The target is a phage tail assembly protein from Sphingomonadaceae.

Target sequence: MELNDQMPSVDDLPEEMVITFRKLLTLGEISYDQIVLREPTALQVTQWDKLSGVEADIVAVSIVSGIPKPAVEKLPIRDLIKASRFIASFLG

Starting antibody Fv, with VH and VL each numbered sequentially: VH: EVQLVESGGGLVQPGGSLRLSCAASGFTNPYYWIHWVRQAPGKGLEWVASIRRSSGATSYADSVKGRFTISADTSKNTAYLQMNSLRAEDTAVYYCARMLTSELSEGPNYRDYWGQGTLVTVSS VL: DIQMTQSPSSLSASVGDRVTITCRASQSIYGYFAWYQQKPGKAPKLLIYSATTLASGVPSRFSGSRSGTDFTLTISSLQPEDFATYYCQQYYSSTVTFGQGTKVEIK

Computed backbone of the complex, before any changes:
Amino acid sequence: MELNDQMPSVDDLPEEMVITFRKLLTLGEISYDQIVLREPTALQVTQWDKLSGVEADIVAVSIVSGIPKPAVEKLPIRDLIKASRFIASFLG
Amino acid sequence: EVQLVESGGGLVQPGGSLRLSCAASGFTNPYYWIHWVRQAPGKGLEWVASIRRSSGATSYADSVKGRFTISADTSKNTAYLQMNSLRAEDTAVYYCARMLTSELSEGPNYRDYWGQGTLVTVSS
Amino acid sequence: DIQMTQSPSSLSASVGDRVTITCRASQSIYGYFAWYQQKPGKAPKLLIYSATTLASGVPSRFSGSRSGTDFTLTISSLQPEDFATYYCQQYYSSTVTFGQGTKVEIK
Repeated sequence: MELNDQMPSVDDLPEEMVITFRKLLTLGEISYDQIVLREPTALQVTQWDKLSGVEADIVAVSIVSGIPKPAVEKLPIRDLIKASRFIASFLG
Repeated sequence: EVQLVESGGGLVQPGGSLRLSCAASGFTNPYYWIHWVRQAPGKGLEWVASIRRSSGATSYADSVKGRFTISADTSKNTAYLQMNSLRAEDTAVYYCARMLTSELSEGPNYRDYWGQGTLVTVSS
Repeated sequence: DIQMTQSPSSLSASVGDRVTITCRASQSIYGYFAWYQQKPGKAPKLLIYSATTLASGVPSRFSGSRSGTDFTLTISSLQPEDFATYYCQQYYSSTVTFGQGTKVEIK
């Protein structure tokens, strides 16, 4: 059995993913202790559809989570990648 | 089944033009990027240009910017590479491919797709 | 552009050997990194993406790892069908770049 064949289908995906930070993510006076991601809408996808690389990931996570882009830019990369891959699981 | 098929390669003189086609079939959504990657004889892979089918967004390698234009015809599921002002160093096998451009990959079982390649020879 | 430097340029190994190939990025690209295999006369095929994730259908003898800007492809037990050239690739920026390739020859 190949590892990739064990991945869940889109229909089995959770309604949301929550990433809780070890340290608060701070932007000015506002702090975030987590981000919440849900399946993107088609309108949301249009907001990053022209981008690639890490910029596409940052913008997509910002749009889907509602967290401002400058705050998302401060995420640990492991969290950015984890969030991006959750969003991507719906784009198959 | 997803397939990419290149066509339009051939022999052309320096300064000439050629248009390559990449016919795509079996894709179920418009959000993928189509890339052109070339490989000169005996050399490594070089990315050339990309287009996002859904948005029409494009990107080019510096070595071809201003000379090559990538486009797509969504009604035919075909991407094109218009190559103008060809030079000897453009001689290569040209592949079209779907490959990663970010961590926004398609689904949990991502895989790339490549065509068979088409040879472009630029020689006087 | 982000330069990707592979080593070695070629190597020879026997069936069953553990083989490692390395690639260094000229700047931080984090996990925005892939390995490809290309056999003579064929198109490349993705092996590893996100630095460590096996692509669909790739045998488990292949693995990837990252330490800073250094990336490693490991074949735990080389098989006859693994004779190929291997390329690294970054997709961190909008301009994709590949390493120069590592040719693996089976003795």

All structures and binding effects described here are inferred by computation, and none has been measured.

The first step is VL F33L, in CDR-L1, where Phe33 has no stable contact with the target. By the model, the variant is about as likely to bind as the starting design. Leucine does not engage the target either, so exchanging one hydrophobic side chain for a smaller one probably leaves the binding surface much as it was. The starting design remains the parent sequence, the best so far and the one on which the next mutation is made.

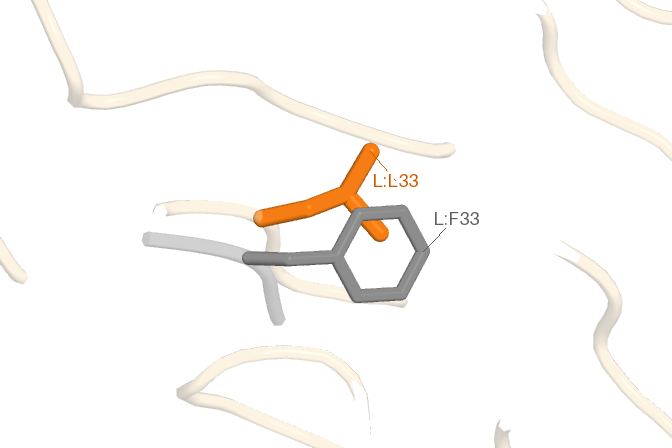
VL F33L, with the old side chain in gray and the new one in orange; target residues are blue in the close-ups, though none is near enough to appear here. Only one of the repeated predictions is pictured each time, with dashes for its possible hydrogen bonds; the description keeps to bonds found in a majority of the models.

Next comes VL L54S, at a CDR-L2 leucine that also makes no lasting contact with the target. The predicted likelihood of binding hardly moves. Serine is much smaller and more polar, but it finds no partner on the target, which suggests that the interface depends little on this side chain. The parent sequence keeps Leu54.

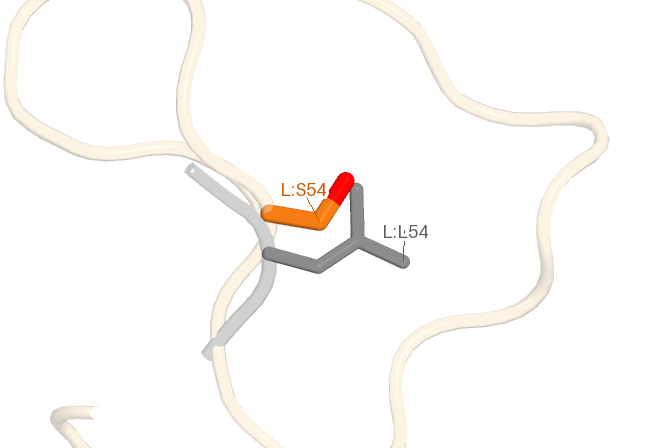
VL L54S, with no target residue close enough to be drawn.

VL A55S adds a hydroxyl to the neighboring residue, Ala55, which likewise has no steady hold on the target. The model finds this variant neither more nor less likely to bind. Ser55 forms no persistent contact across the interface, so the new hydroxyl seems to have nothing to offer it, and the mutation is left behind.

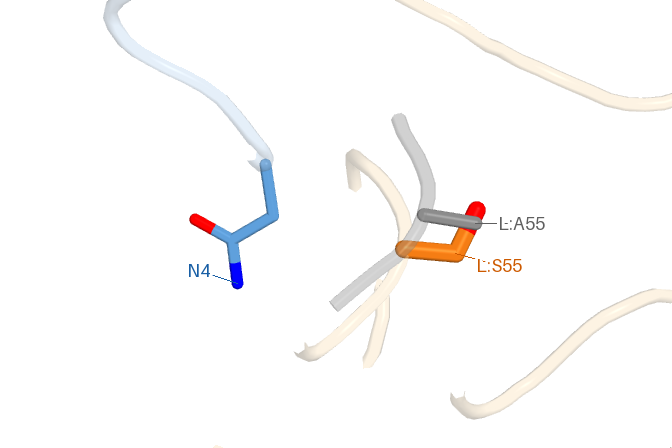
VL A55S, shown with target Asn4.

In CDR-H3, VH S105G removes the side chain of a serine that only grazes target Ala88. Binding is about as likely as before, according to the model. The glycine brushes target Ala88 and Leu91, and over in CDR-H2 the backbone of VH Ser55 loses its hydrogen bond to target Asp49. Glycine gives a loop extra freedom, but neither that freedom nor the serine hydroxyl appears to count for much here. The parent sequence is unchanged.

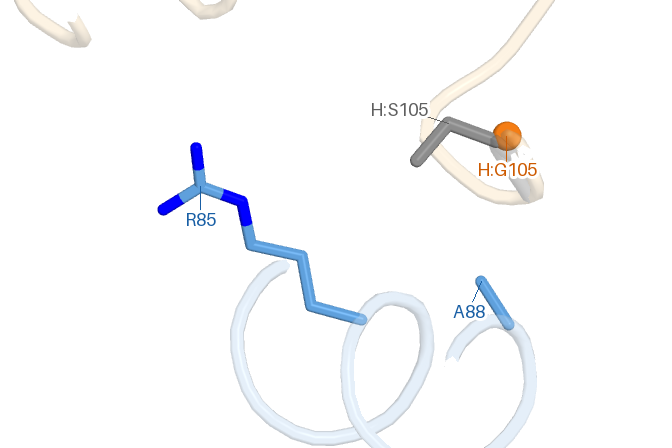
VH S105G beside target Arg85 and Ala88.

VH S102Y changes another serine in the same loop. Ser102 lies against target Gly53 and hydrogen-bonds to target Asp57. The model rates the tyrosine variant less likely to bind. It yields no reliable placement on the target, so there are no new contacts to read. A reasonable inference from the parent structure is that serine fits a tight space, where its short side chain puts a hydroxyl right at the carboxylate. Tyrosine also has a hydroxyl, but carries it at the far end of a bulky ring. Ser102 stays.

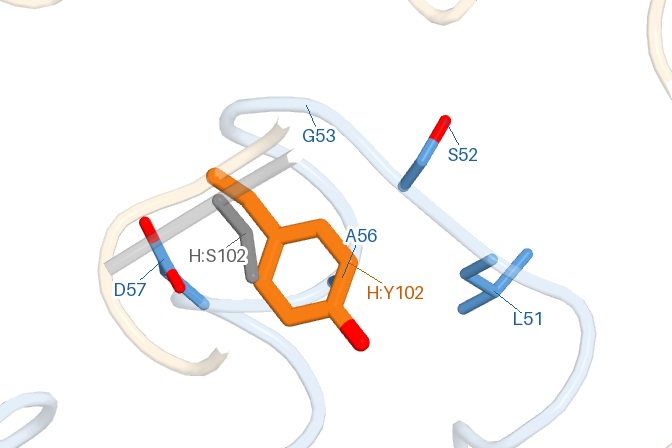
VH S102Y among target Leu51, Ser52, Gly53, Ala56 and Asp57.

The next step, VL Y92H, is in CDR-L3. Tyr92 rests on target Val54, and the two residues share a backbone-to-backbone hydrogen bond. In the model, histidine leaves the chance of binding essentially level. His92 preserves both interactions, and VL Tyr32 picks up contact with target Gly53, while target Asp49 loses its salt bridge with VH Arg52 and its hydrogen bond to the VH Ser55 backbone. A smaller, more polar ring can apparently cover the valine well enough. With no gain, the parent sequence retains tyrosine.

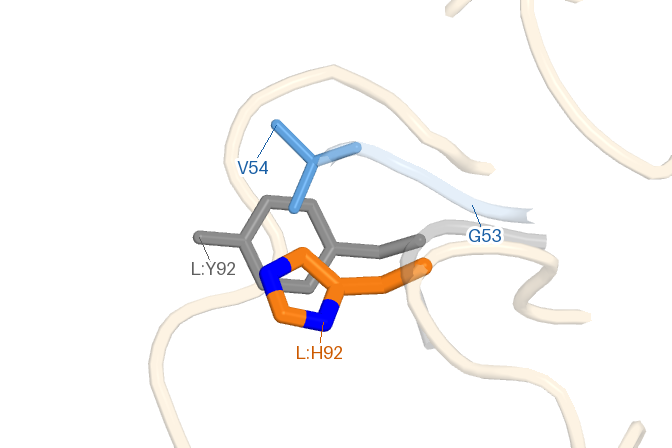
VL Y92H with target Gly53 and Val54.

One residue along, VL S93N replaces a serine that makes only glancing contact with target Gly53. The variant comes out about as likely to bind as the parent sequence in the prediction. Asn93 skims target Ser52 as well as Gly53 without settling against either. The longer polar side chain seems to remain peripheral, and it is not carried forward.

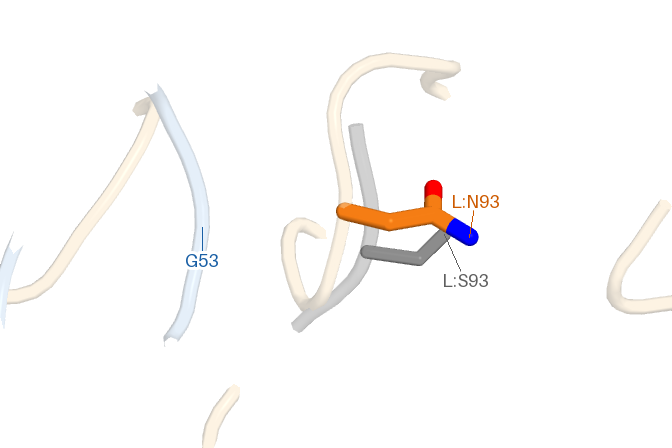
VL S93N near target Gly53.

VH R52N alters a charged contact in CDR-H2. Arg52 leans on target Asp49, hydrogen-bonds to its backbone and forms a salt bridge with its side chain. The model sees no real change in how likely the antibody is to bind. Asn52 keeps the packing and the hydrogen bond to the target backbone, although the salt bridge is gone, as is the bond from the VH Ser55 backbone to Asp49. The charge pair therefore looks dispensable, as salt bridges often are when water competes for both partners. Arg52 remains in the parent sequence.

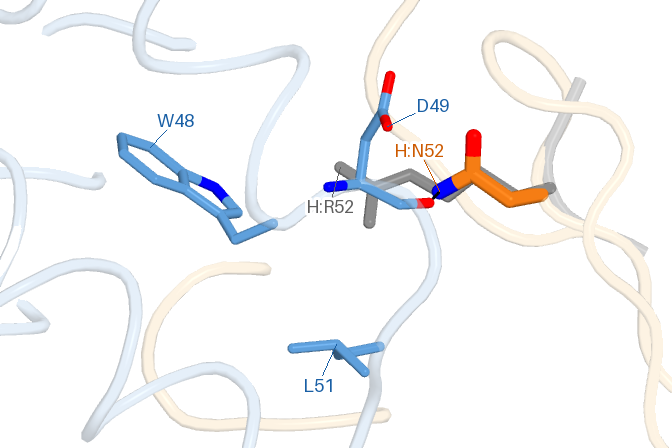
VH R52N with target Trp48, Asp49 and Leu51.

Back in CDR-H3, the mutation is VH L104E. Leu104 nestles among the target's helices, touching Trp48, Ala56, Asp57, Ala60, Ser84 and Ile87. By the model, this variant is far less likely to bind. No trustworthy bound arrangement emerges, so the explanation has to come from the leucine's surroundings. They form a largely nonpolar pocket, and a glutamate entering it would have to shed water and bring its negative charge close to that of target Asp57. The mutation is discarded.

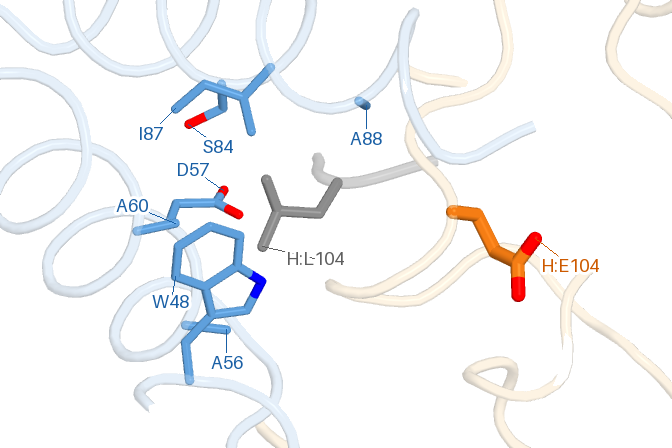
VH L104E laid onto the pose of the parent sequence, with target Trp48, Ala56, Asp57, Ala60, Ser84, Ile87 and Ala88.

VH L104N puts a neutral amide of roughly similar size in place of the same pocket-filling leucine. The computed likelihood of binding falls steeply, and again the model cannot place the antibody with confidence. Since asparagine has no charge, repulsion from target Asp57 cannot account for both results. The simpler reading is that the pocket needs a hydrophobic side chain, and that polar groups, charged or not, pay for burial without replacing the leucine's packing. The parent sequence keeps Leu104.

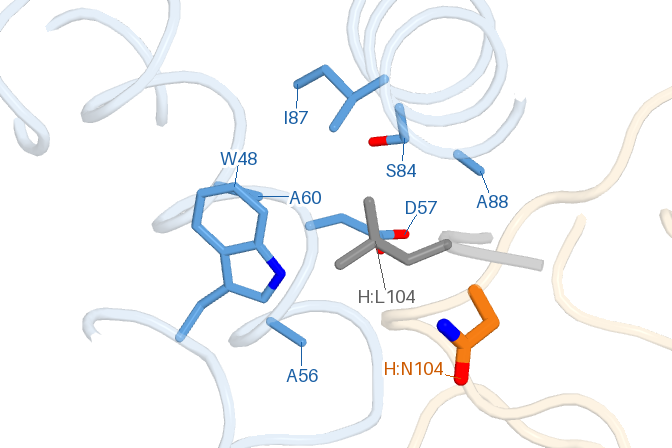
VH L104N superimposed on the pose of the parent sequence, amid target Trp48, Ala56, Asp57, Ala60, Ser84, Ile87 and Ala88.

VL Y91V trims a CDR-L3 tyrosine that scarcely reaches target Gly53. Predicted binding is about as likely with either residue. Val91 has the same faint contact with the glycine. Elsewhere, VH Leu104 gains contact with target Ala88, while target Asp49 loses the VH Arg52 salt bridge and the VH Ser55 backbone hydrogen bond. The ring at VL position 91 probably contributes little directly to the interface, but valine brings no advantage and is not adopted.

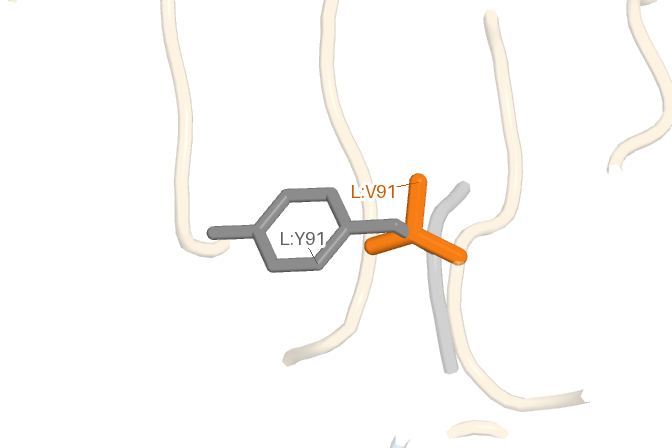
VL Y91V, with no target residue within drawing distance.

VH E103F sits between Ser102 and Leu104 in CDR-H3. Glu103 forms a salt bridge with target Arg85, lies against target Ile81, and hydrogen-bonds through its backbone to target Asp57. With phenylalanine, the antibody is far more likely to bind, by the model. Phe103 keeps the backbone hydrogen bond and packs against both Asp57 and Ile81. Target Arg85 now pairs with VH Glu106, and VH Leu104 gives up its contact with target Trp48.

The likely reason is that an aromatic ring suits the nonpolar surface around Ile81 better than a carboxylate does. The mutation also takes a negative charge away from the neighborhood of Asp57, and the lost salt bridge may cost little because another glutamate takes it over. These effects arrive together, so their shares cannot be separated. The E103F variant becomes the parent sequence.

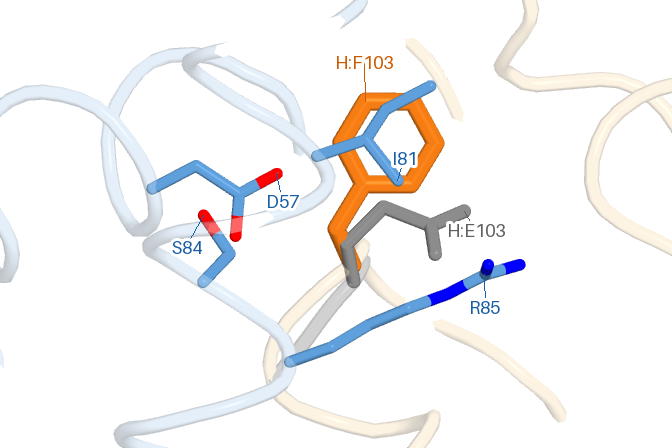
VH E103F with target Asp57, Ile81, Ser84 and Arg85.

On this background, VL Y32F removes a hydroxyl from CDR-L1. Tyr32 presses against target Val54 and Asp57 and hydrogen-bonds to the aspartate. The model judges the result less likely to bind. Phe32 still touches both residues but cannot make the hydrogen bond, and Asp57 also loses its hydrogen bond with VH Ser102 and its packing with VH Phe103. This suggests that the tyrosine hydroxyl helps organize a network around the carboxylate that involves both antibody chains. An enclosed aspartate generally needs donors to replace the water it has lost. Tyr32 is retained.

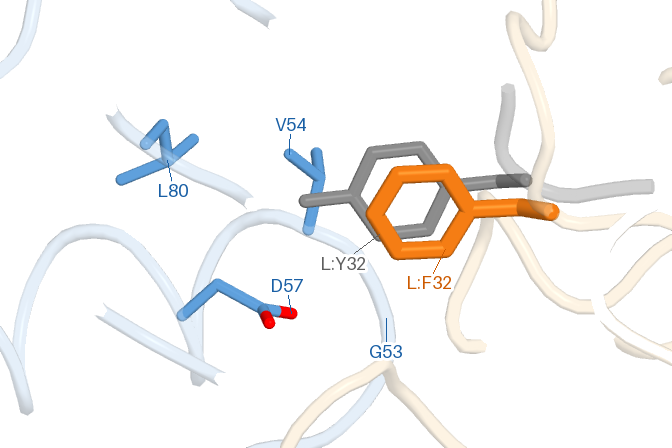
VL Y32F with target Gly53, Val54, Asp57 and Leu80.

VH N29S lies in CDR-H1, where Asn29 of the parent sequence hydrogen-bonds to the backbone of target Leu91, near the C terminus. Binding becomes more likely in the model. Ser29 maintains that bond and also settles against target Gly92. In CDR-H2, target Asp49 loses its packing with VH Arg52 and its hydrogen bond to the VH Ser55 backbone. The shorter side chain may let the end of the target sit more snugly against the loop, though such modest contact changes explain the gain only in part. N29S joins E103F in the parent sequence.

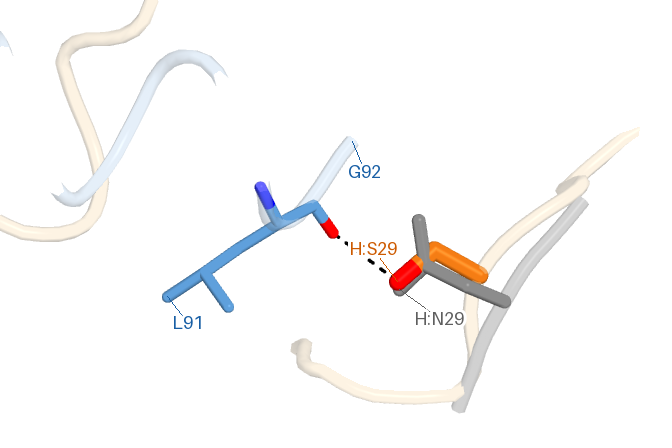
VH N29S beside target Leu91 and Gly92.

VL Y49W enlarges a framework residue next to CDR-L2, where Tyr49 just brushes target Arg85. The tryptophan variant is less likely to bind than the parent sequence, the model predicts. Trp49 does pack against the arginine, and the VH Arg52 packing and VH Ser55 backbone bond to target Asp49 return. However, Arg85 loses its packing with VH Glu106 and its hydrogen bond with VL Thr53, and VH Phe103 loses a contact it had with target Leu80. The larger ring plausibly makes its own contact by disturbing a better arrangement nearby, so Tyr49 stays.

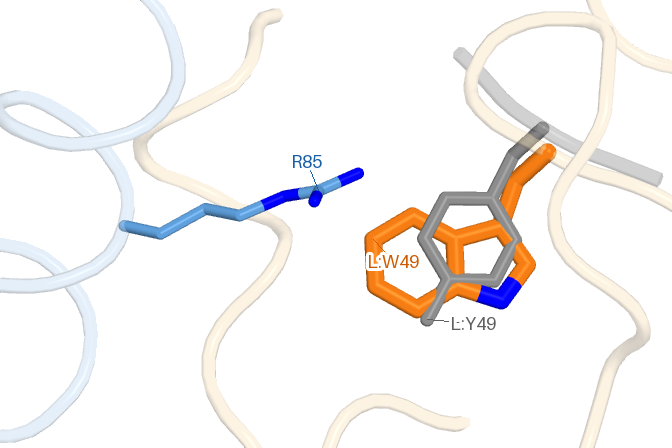
VL Y49W next to target Arg85.

VL Y92P returns to the CDR-L3 tyrosine that covers target Val54 and hydrogen-bonds to it through the main chain. By the model, proline makes binding less likely. The main-chain bond survives, and the backbone of VL Ser94 gains one to target Ser52, but position 92 no longer packs against Val54. Histidine kept that packing and was tolerated on the earlier parent sequence, so side-chain cover of the valine is probably what matters. Proline's restriction of the loop backbone may also contribute. The mutation is not kept.

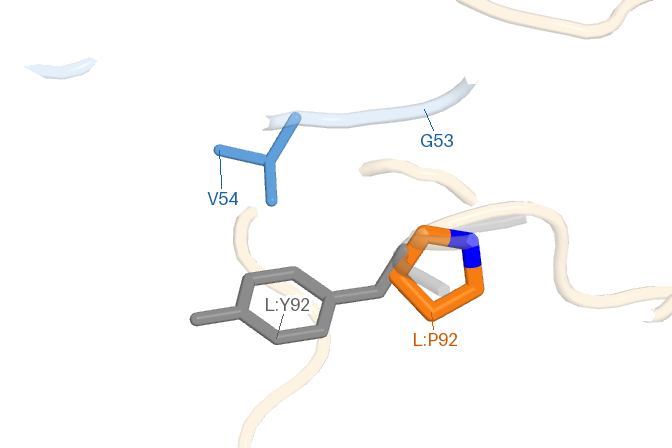
VL Y92P with target Gly53 and Val54.

The best design overall is VH N29S/E103F with VL unchanged. By the model it is far more likely to bind than the starting design, and its interface is predicted with confidence.

Final sequence: VH: EVQLVESGGGLVQPGGSLRLSCAASGFTSPYYWIHWVRQAPGKGLEWVASIRRSSGATSYADSVKGRFTISADTSKNTAYLQMNSLRAEDTAVYYCARMLTSFLSEGPNYRDYWGQGTLVTVSS VL: DIQMTQSPSSLSASVGDRVTITCRASQSIYGYFAWYQQKPGKAPKLLIYSATTLASGVPSRFSGSRSGTDFTLTISSLQPEDFATYYCQQYYSSTVTFGQGTKVEIK

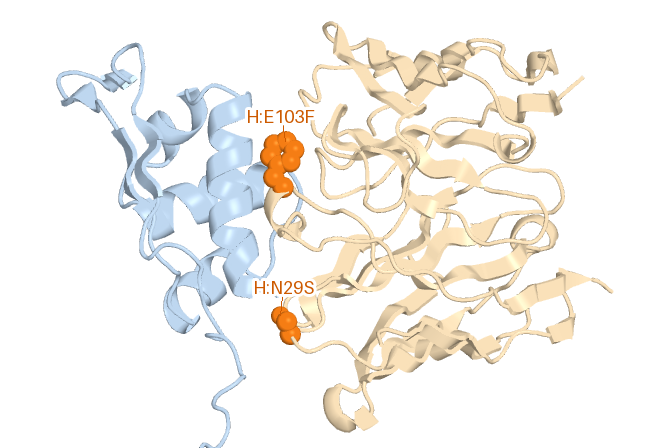
The whole final complex, with the target in pale blue, the antibody in pale orange and the side chains of VH N29S/E103F as orange spheres.

Against this target, the predictions favor a CDR-H3 that lays hydrophobic side chains on the helices. VH position 104 does best with leucine, of the residues tried, in the pocket lined by target Ala56, Ala60 and Ile87, and VH position 103 much prefers phenylalanine to glutamate beside target Leu80 and Ile81. Next to that patch, target Asp57 calls for hydrogen-bond donors, supplied by a small serine at VH 102, the hydroxyl of VL Tyr32 and the CDR-H3 backbone. Farther out, the model favors serine over asparagine at VH 29 against the target's C terminus, and a ring such as tyrosine or histidine at VL 92 over target Val54. Target Arg85 appears well served by VH Glu106, VL Ser50 and VL Thr53.

The predictions argue most strongly against a polar or charged residue at VH 104. They also disfavor a bulky ring at VH 102, loss of the hydroxyl at VL 32, tryptophan at VL 49 and proline at VL 92. The salt bridge from VH Arg52 to target Asp49 seems optional, and the mutations tried at VL 33, 54, 55, 91 and 93 and at VH 105, all with little or no target contact, leave predicted binding about where it was.